The binder covers a surface of the transcriptional regulator FixJ, from Alphaproteobacteria, formed by one helix, the loop and strand that follow it, and the nearby N-terminus. The structures are predicted, and each change in binding reflects how a model rates that variant's interface; nothing is measured.

Target sequence: MTDYTVHIVDDEEPVRKSLAFMLTMNGFAVKMHQSAEAFLAFAPDVRNGVLVTDLRMPDMSGVELLRNLGDLKINIPSIVITGHGDVPMAVEAMKAGAVDFIEKPFEDTVIIEAIERASEHLVAAEADVDDANDIRARLQTLSERERQVLSAVVAGLPNKSIAYDLDISPRTVEVHRANVMAKMKAKSLPHLVRMALAGGFGPS

Starting design, a 71-residue minibinder: SELEKVERKIEKVEDMLKDGIELFKYWLEVYGKKASKEELERTTKMFERFLKNMNKEKKRLLRERRRIRRR

Predicted structure:
């Protein structure tokens, strides 16, 4: 049983249910939607989901669905399923934010592997959002000295230069760096720098 | 809460069991008579494995819920 839900959008019931059956049997949590409009109305409530949508549907196409999600700033990793000869439409879907497309007919393993790859965007995107909020909160716990040391570290200064600039000993710089590492839960200096930049900290 | 998280997982497993059974019934109705012997066997085995796995997870979660309720 996956931690995320696969949302299937397809207007053809036998196709929709066949895909839902195969994915459910392979341990995916699945939710079916009969149209792009139905999914779009539900989309603000989606948490931790992957979208699998057909491209050609009545009224609202898969490309139009993706554009509307983008306009609403709803970031759901999305896979489009294309029919034969729909490469230009599949390219438009990619431009609209799809992370992959799959041409019919396809083996079960192709769609399963695509869903698993798309789910990696959930971990990265969800982690990035949570990490950014967590990072900003952690940055707020730093003392003024710790912030000065972090700013110098992000600027690439060695400990001796930091010590000179801040008029403190190199040992004191090392203590502040250790405290910054601990408060930021950084595993390494490169990790600390990436987190500081992601949280909006840096030379400005 | 910890209890609410376990209860949501139990509900999810129960929903997946219900949905999986309904989807297998649909598959049998629409494709079962025209499926090859090999397809039917493969699909039935896949469904049996699904039931086994989901029921095992349900039992695990029910034990965990009991542990939390006893605290």
């Amino acid at each position: 049983m996956t931690d995320y839900t696969v949302h299937i959008v397809d207007d053809e019931e036998p196709v929709r249910k066949s895909l839902a059956f195969m994915l459910t049997m392979n341990g995916f949590a699945v939710k079916m939607h009969q149209s792009a409009e139905a999914f779009l109305a539900f989309a603000p409530d989606v948490r931790n989901g992957v979208l699998v949508t057909d491209l050609r549907m009545p009224d609202m196409s898969g490309v139009e669905l993706l554009r509307n999600l983008g306009d609403l700033k709803i970031n759901i990793p999305s896979i489009v399923i294309t029919g034969h000869g729909d490469v230009p439409m599949a390219v438009e879907a990619m431009k609209a934010g799809a992370v992959d497309f799959i041409e019919k007919p396809f083996e079960d393993t192709v769609i399963i592997e695509a869903i698993e790859r798309a789910s990696e965007h959930l971990v990265a995107a969800e982690a990035d959002v949570d990490d950014a909020n967590d990072i900003r909160a952690r940055l707020q716990t730093l003392s003024e000295r710790e912030r000065q040391v972090l700013s110098a570290v992000v600027a690439g200064l060695p400990n001796k230069s930091i010590a000179y600039d801040l008029d403190i000993s190199p040992r004191t710089v090392e203590v502040h760096r250790a405290n910054v590492m601990a408060k930021m839960k950084a595993k390494s200096l490169p990790h600390l720098v990436r987190m500081a930049l992601a949280g909006g900290f840096g030379p400005s | 809460s910890e209890l609410e998280k376990v209860e949501r997982k139990i509900e999810k497993v129960e929903d997946m069991l219900k949905d999986g059974i309904e989807l297998f019934k649909y598959w049998l109705e629409v494709y079962g008579k025209k499926a090859s012997k090999e397809e039917l066997e493969r699909t039935t085995k896949m469904f049996e494995r699904f039931l086994k796995n989901m029921n095992k997870e349900k039992k695990r979660l029910l034990r965990e819920r009991r542990r939390i309720r006893r605290r």

The binder's first helix runs from target Met1 past Ala29 to Phe21, Lys17 and Pro14, while its second lies against target Phe21, Thr24 and Met25. Each mutant is made from and compared with the parent, the best design up to that point.

Val13→Phe/Met46→Lys scores far below the parent. Binder Val13 originally rests on target Met1, and Met46 on target Phe21 and Met25, but the mutant cannot be placed reliably. A charge beside two hydrophobic side chains is a plausible cost, as is a bulky ring at position 13, and the two cannot be separated.

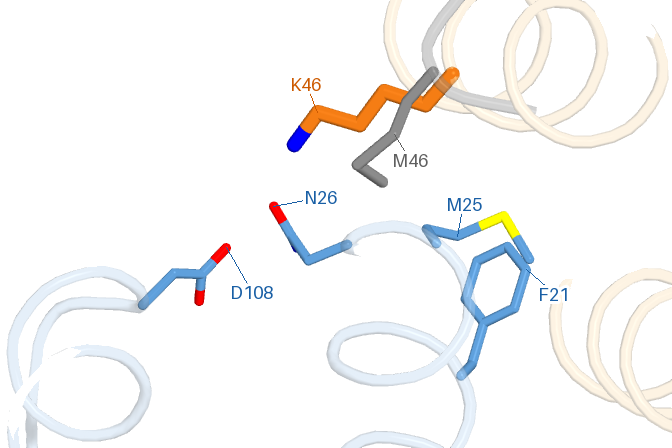
Met46→Lys near target Phe21, Met25 and Asn26, with the old side chain gray, the new one orange and target residues blue. Here and below, any dashes link polar atoms that lie close in one sampled model; the description keeps to bonds found in a majority of the models.

Met54→Arg is disfavored by the calculation. The methionine only grazes target Met1, and the arginine grazes Met1 and Gly27, while binder Met16 gains contact with target Thr24. These small shifts do not explain the loss.

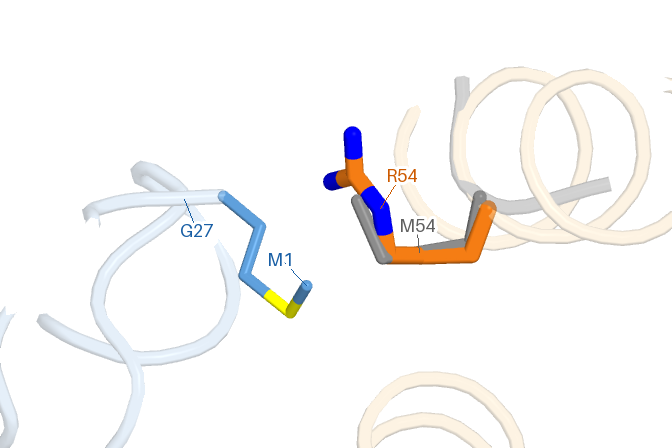
Met54→Arg beside target Met1 and Gly27.

For Phe24→Tyr/Phe50→Gln, the predicted effect is negative. Either ring at binder position 24 lies against target Phe21. Gln50 stays on target Met25 and hydrogen-bonds to its backbone, but gives up the phenylalanine's contact with target Thr24. Binder Lys12 and Val13 also lose their hold on the target's first two residues. New contacts, from Lys12 to target Thr5 and from binder Leu23 to target Met32, apparently do not compensate.

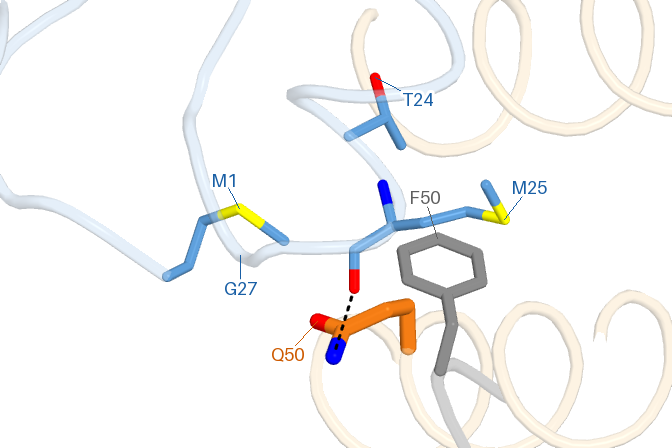
Phe50→Gln with target Met1, Thr24, Met25 and Gly27.

Lys56→Ala scores about level with the parent and is not kept. Neither side chain makes a lasting contact with the target, which fits a position outside the interface.

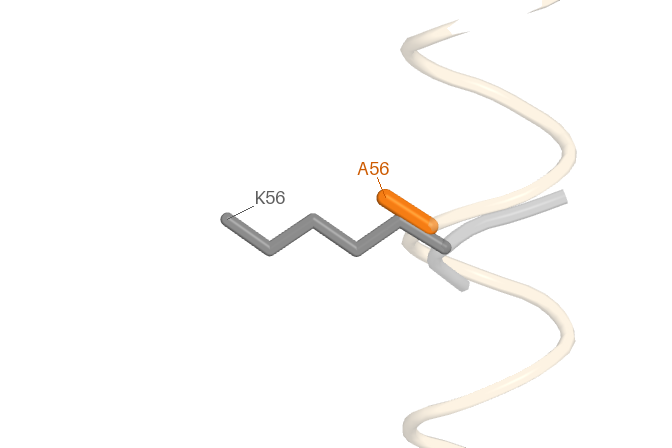
Lys56→Ala, with no target residue near enough to draw.

Phe24→Ala/Met54→Ala underperforms in silico. Binder Ala24 still meets target Phe21, though a methyl group offers much less surface than a ring, and Ala54 no longer reaches target Met1. Elsewhere, binder Lys12 loses its hydrogen bond to the target Thr2 backbone, and binder Met16 leaves target Ala29. Looser packing is a likely cause, from either substitution or both.

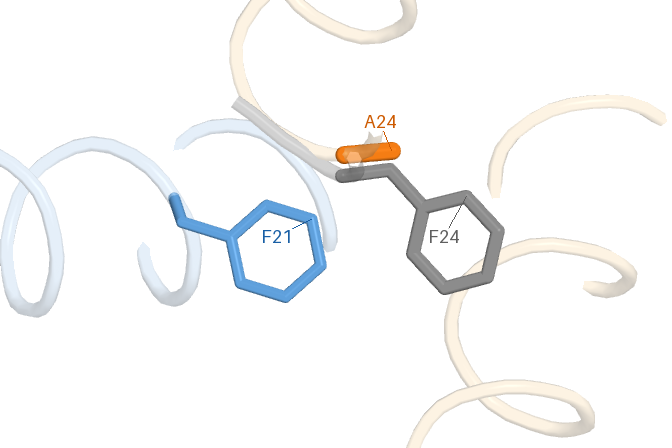
Phe24→Ala opposite target Phe21.

Phe47→Leu brings a large predicted loss. In the parent, this second-helix ring presses against target Met25; with leucine, the model finds no dependable arrangement of the complex. Since leucine is also hydrophobic, the site appears to need the reach or flat face of the ring, a common partner for methionine sulfur.

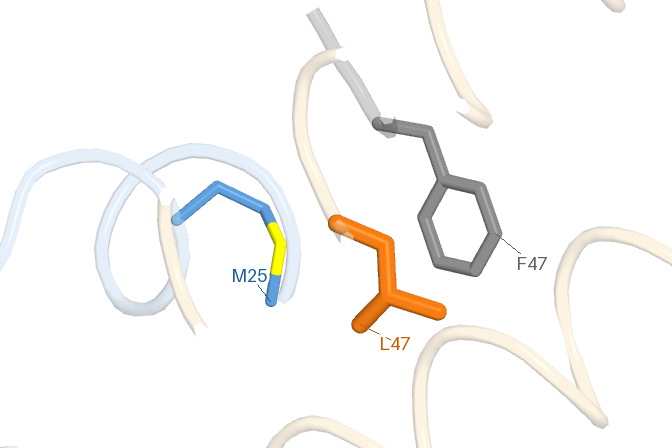
Phe47→Leu next to target Met25.

Asp19→Leu/Tyr31→Phe outperforms the parent in silico. Binder Asp19 has no stable target contact, whereas Leu19 lightly touches target Thr24, Val30 and Met32. Position 31 brushes target Pro14 and Ser18 with or without its hydroxyl, and binder Tyr26 gains contact with target Glu13. Replacing a charge near the hydrophobic strand may be what helps, but neither substitution is tested alone. Both are carried forward.

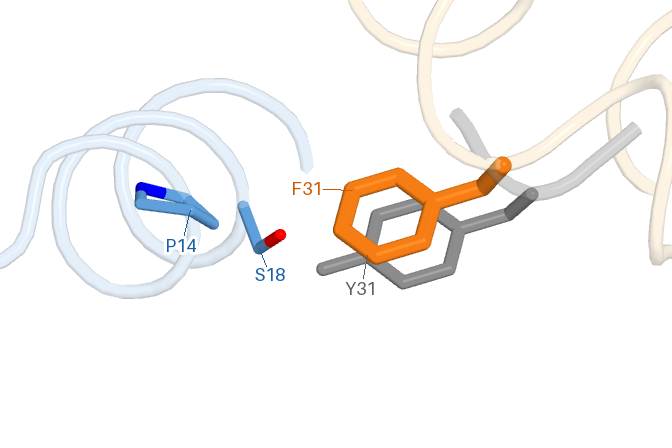
Tyr31→Phe near target Pro14 and Ser18.

The calculation strongly disfavors Val13→Leu/Met16→Leu. In the new parent, binder Met16 lies across target Met1, Gly27, Phe28 and Ala29. Leu16 keeps Met1 but trades the other three for target Thr24. Leu13 has only a glancing contact with target Met1, and binder Lys12 loses its bond to the target Thr2 backbone. A flexible, unbranched methionine may follow this loop better than leucine, although the added bulk at 13 could also matter.

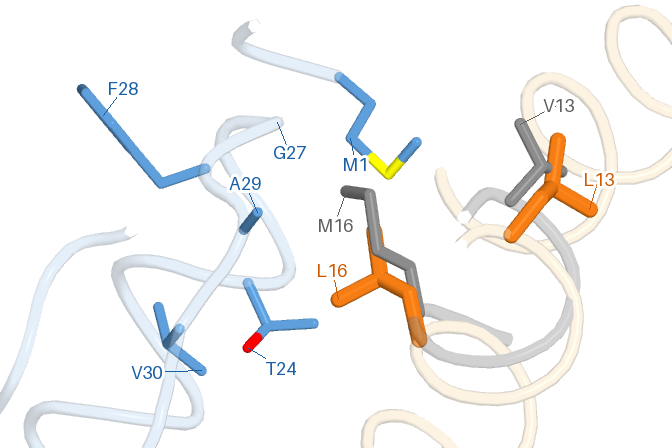
Val13→Leu/Met16→Leu among target Met1, Thr24 and Gly27 through Val30.

Gly20→Ser scores below the parent. Both residues sit at the edge of contact with target Phe21, Thr24 and Met25, so the contacts offer no clear explanation. A hydroxyl may be awkward to accommodate where the binder's first helix passes this largely nonpolar patch.

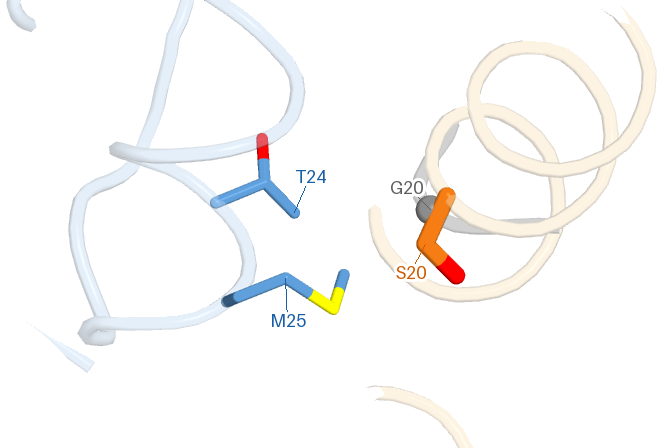
Gly20→Ser facing target Thr24 and Met25.

With Leu23→Phe/Phe50→Met, the predicted effect is strongly negative. The parent's Leu23 nestles among target Lys17, Ala20, Phe21 and Met32, and its Phe50 covers target Thr24 and Met25. The mutant has no trustworthy placement, so crowding at 23 and loss of the ring at 50 both remain possible causes.

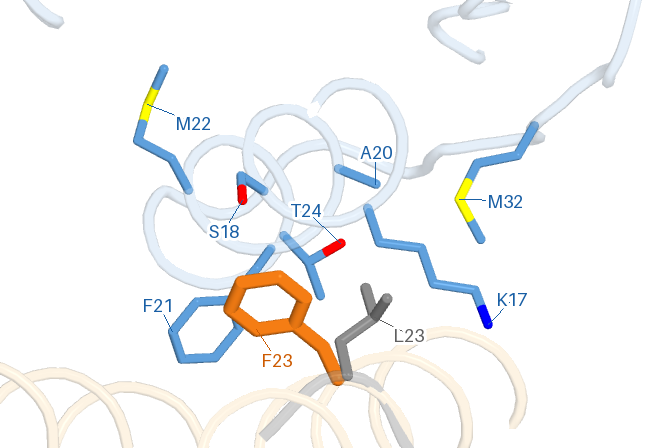
Leu23→Phe, overlaid on the parent's pose, amid target residues including Lys17, Ala20, Phe21 and Met32.

Lys9→Val/Lys12→Val underperforms by a wide margin in silico. Binder Lys9 merely skims target Met1, but Lys12 lies against it and hydrogen-bonds to the target Thr2 backbone. Valine's side chain cannot make that bond, and its branching suits a helix less well. Either effect could explain why the model is unsure where this mutant sits.

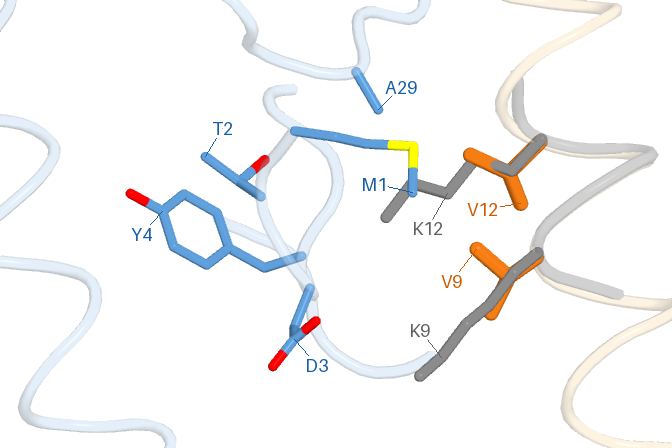
Lys9→Val/Lys12→Val, overlaid on the parent's pose, beside target Met1 through Tyr4 and Ala29.

Thr43→Trp gives a predicted loss. The threonine touches target Phe21, and the tryptophan extends that contact to target Met22 and Met25. The added contacts do not account for the result; perhaps the large ring fits poorly on a patch that neighboring binder side chains already cover.

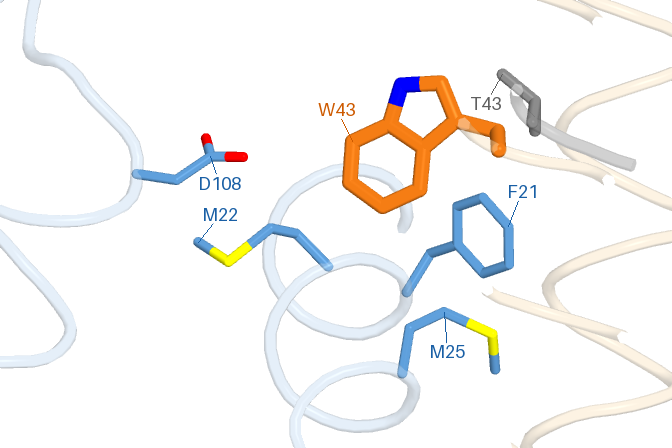
Thr43→Trp with target Phe21, Met22, Met25 and Asp108.

Trp27→Met is favored by the calculation and passes into the parent. Binder Met27 keeps the tryptophan's contact with target Phe21 and adds target Ser18, about one helical turn away. A slender, flexible chain may settle along the target helix more easily than a rigid double ring.

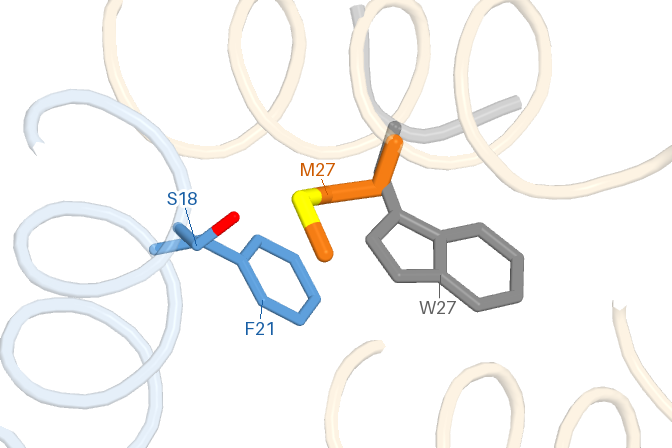
Trp27→Met against target Ser18 and Phe21.

For Phe31→Pro, the predicted effect is roughly neutral, and the parent keeps Phe31. The faint contacts with target Pro14 and Ser18 disappear, suggesting that they contribute little. Proline usually disrupts a helix, but may be tolerated this near the end of one.

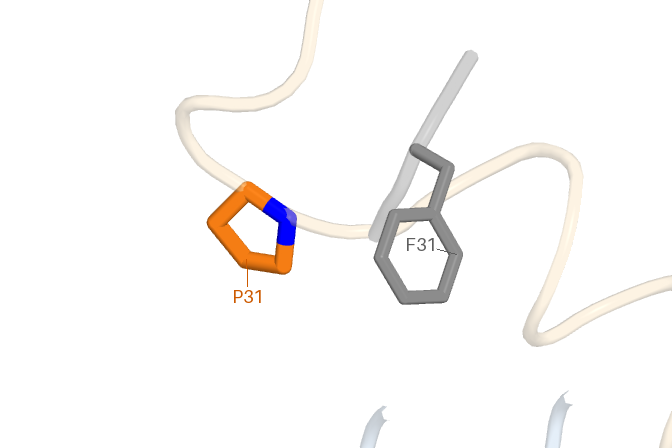
Phe31→Pro, with the parent overlaid on the mutant's pose and no target residue near enough to draw.

Phe50→Asn scores far below the parent. The asparagine still touches target Met25, but replaces the ring's packing against target Thr24 with a hydrogen bond to that residue's backbone. Binder Met16 also exchanges target Gly27 for Val30. As with the earlier glutamine, a polar bond seems a poor trade for broad hydrophobic cover, and here position 50 is the only one changed.

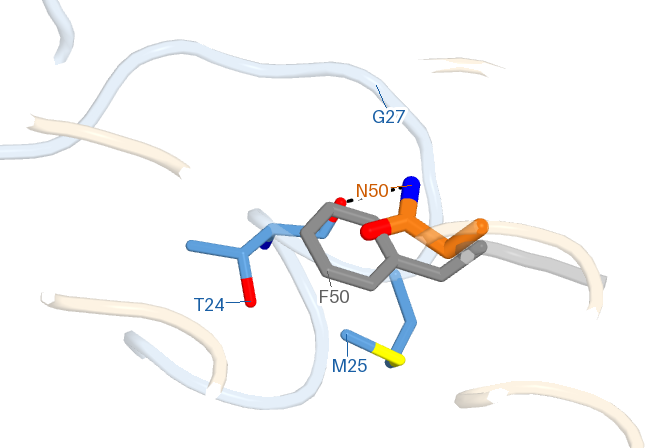
Phe50→Asn beside target Thr24, Met25 and Gly27.

Phe24→Met/Tyr26→Arg produces a large predicted loss. The parent sets Phe24 against target Phe21 and spreads Tyr26 over target Glu13, Pro14 and Lys17, whereas the mutant's position is uncertain. Arginine might pair with Glu13, but might also be repelled by Lys17. Two aromatic rings go at once, so neither can be singled out.

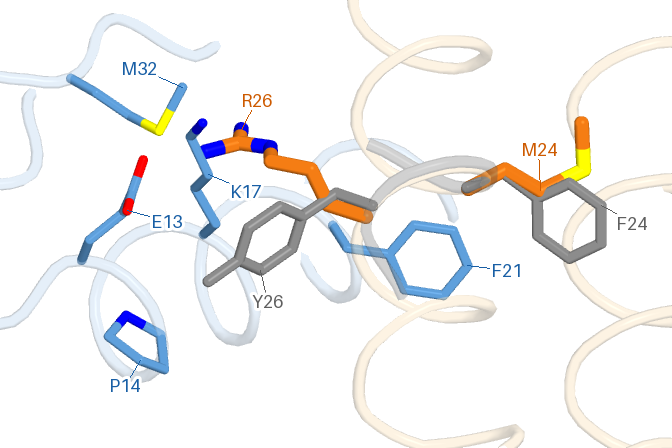
Phe24→Met/Tyr26→Arg, overlaid on the parent's pose, with target Glu13, Pro14, Lys17 and Phe21.

Phe24→Tyr/Glu39→Gln yields a predicted gain, and both substitutions are kept. Binder Tyr24 preserves the aromatic contact with target Phe21, while position 39 has no persistent target contact before or after. The contacts do not reveal whether the added hydroxyl or the removed charge helps. The result does suggest that Gln50 is the costly half of the earlier Phe24→Tyr/Phe50→Gln mutant, though the parent has since changed.

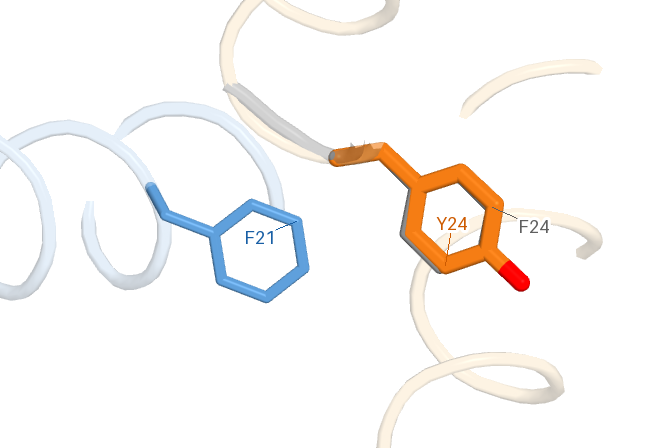
Phe24→Tyr beside target Phe21, with the parent overlaid on the mutant's pose.

This mutant is the best design overall, carrying Asp19→Leu/Phe24→Tyr/Trp27→Met/Tyr31→Phe/Glu39→Gln. It scores far above the starting design, and its interface is predicted with confidence.

Final design: SELEKVERKIEKVEDMLKLGIELYKYMLEVFGKKASKEQLERTTKMFERFLKNMNKEKKRLLRERRRIRRR

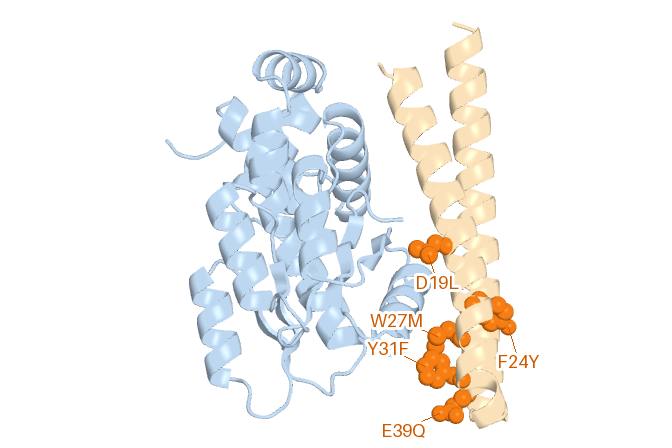
The final complex, with the target pale blue, the binder pale orange and side chains that differ from the start as orange spheres.

The predictions favor a binder that surrounds target Phe21 and Met25 with well-fitted hydrophobic side chains. The clearest evidence is for phenylalanine at binder positions 47 and 50, over Met25, where single substitutions cause large predicted losses. Met46 joins them there. Around target Phe21, the favored design has Leu23, an aromatic ring at 24, a flexible methionine at 27 and a compact threonine at 43, with glycine nearby at 20.

On the flanks, binder Tyr26 covers target Glu13, Pro14 and Lys17, and Leu19 meets target Val30. Binder Val13 and Met16 hold target Met1, with Met16 also following the loop from Gly27 to Ala29, and binder Lys12 hydrogen-bonds to the backbone of target Thr2 and Asp3. These preferences are less certain, as are those at 23, 24 and 46, because they rest on paired substitutions. Binder positions 31 and 56 appear more tolerant. The calculations argue against shrinking the central phenylalanines or making them polar, enlarging positions 20 or 43, putting arginine at 54, and loosening the hold on the target's N-terminus.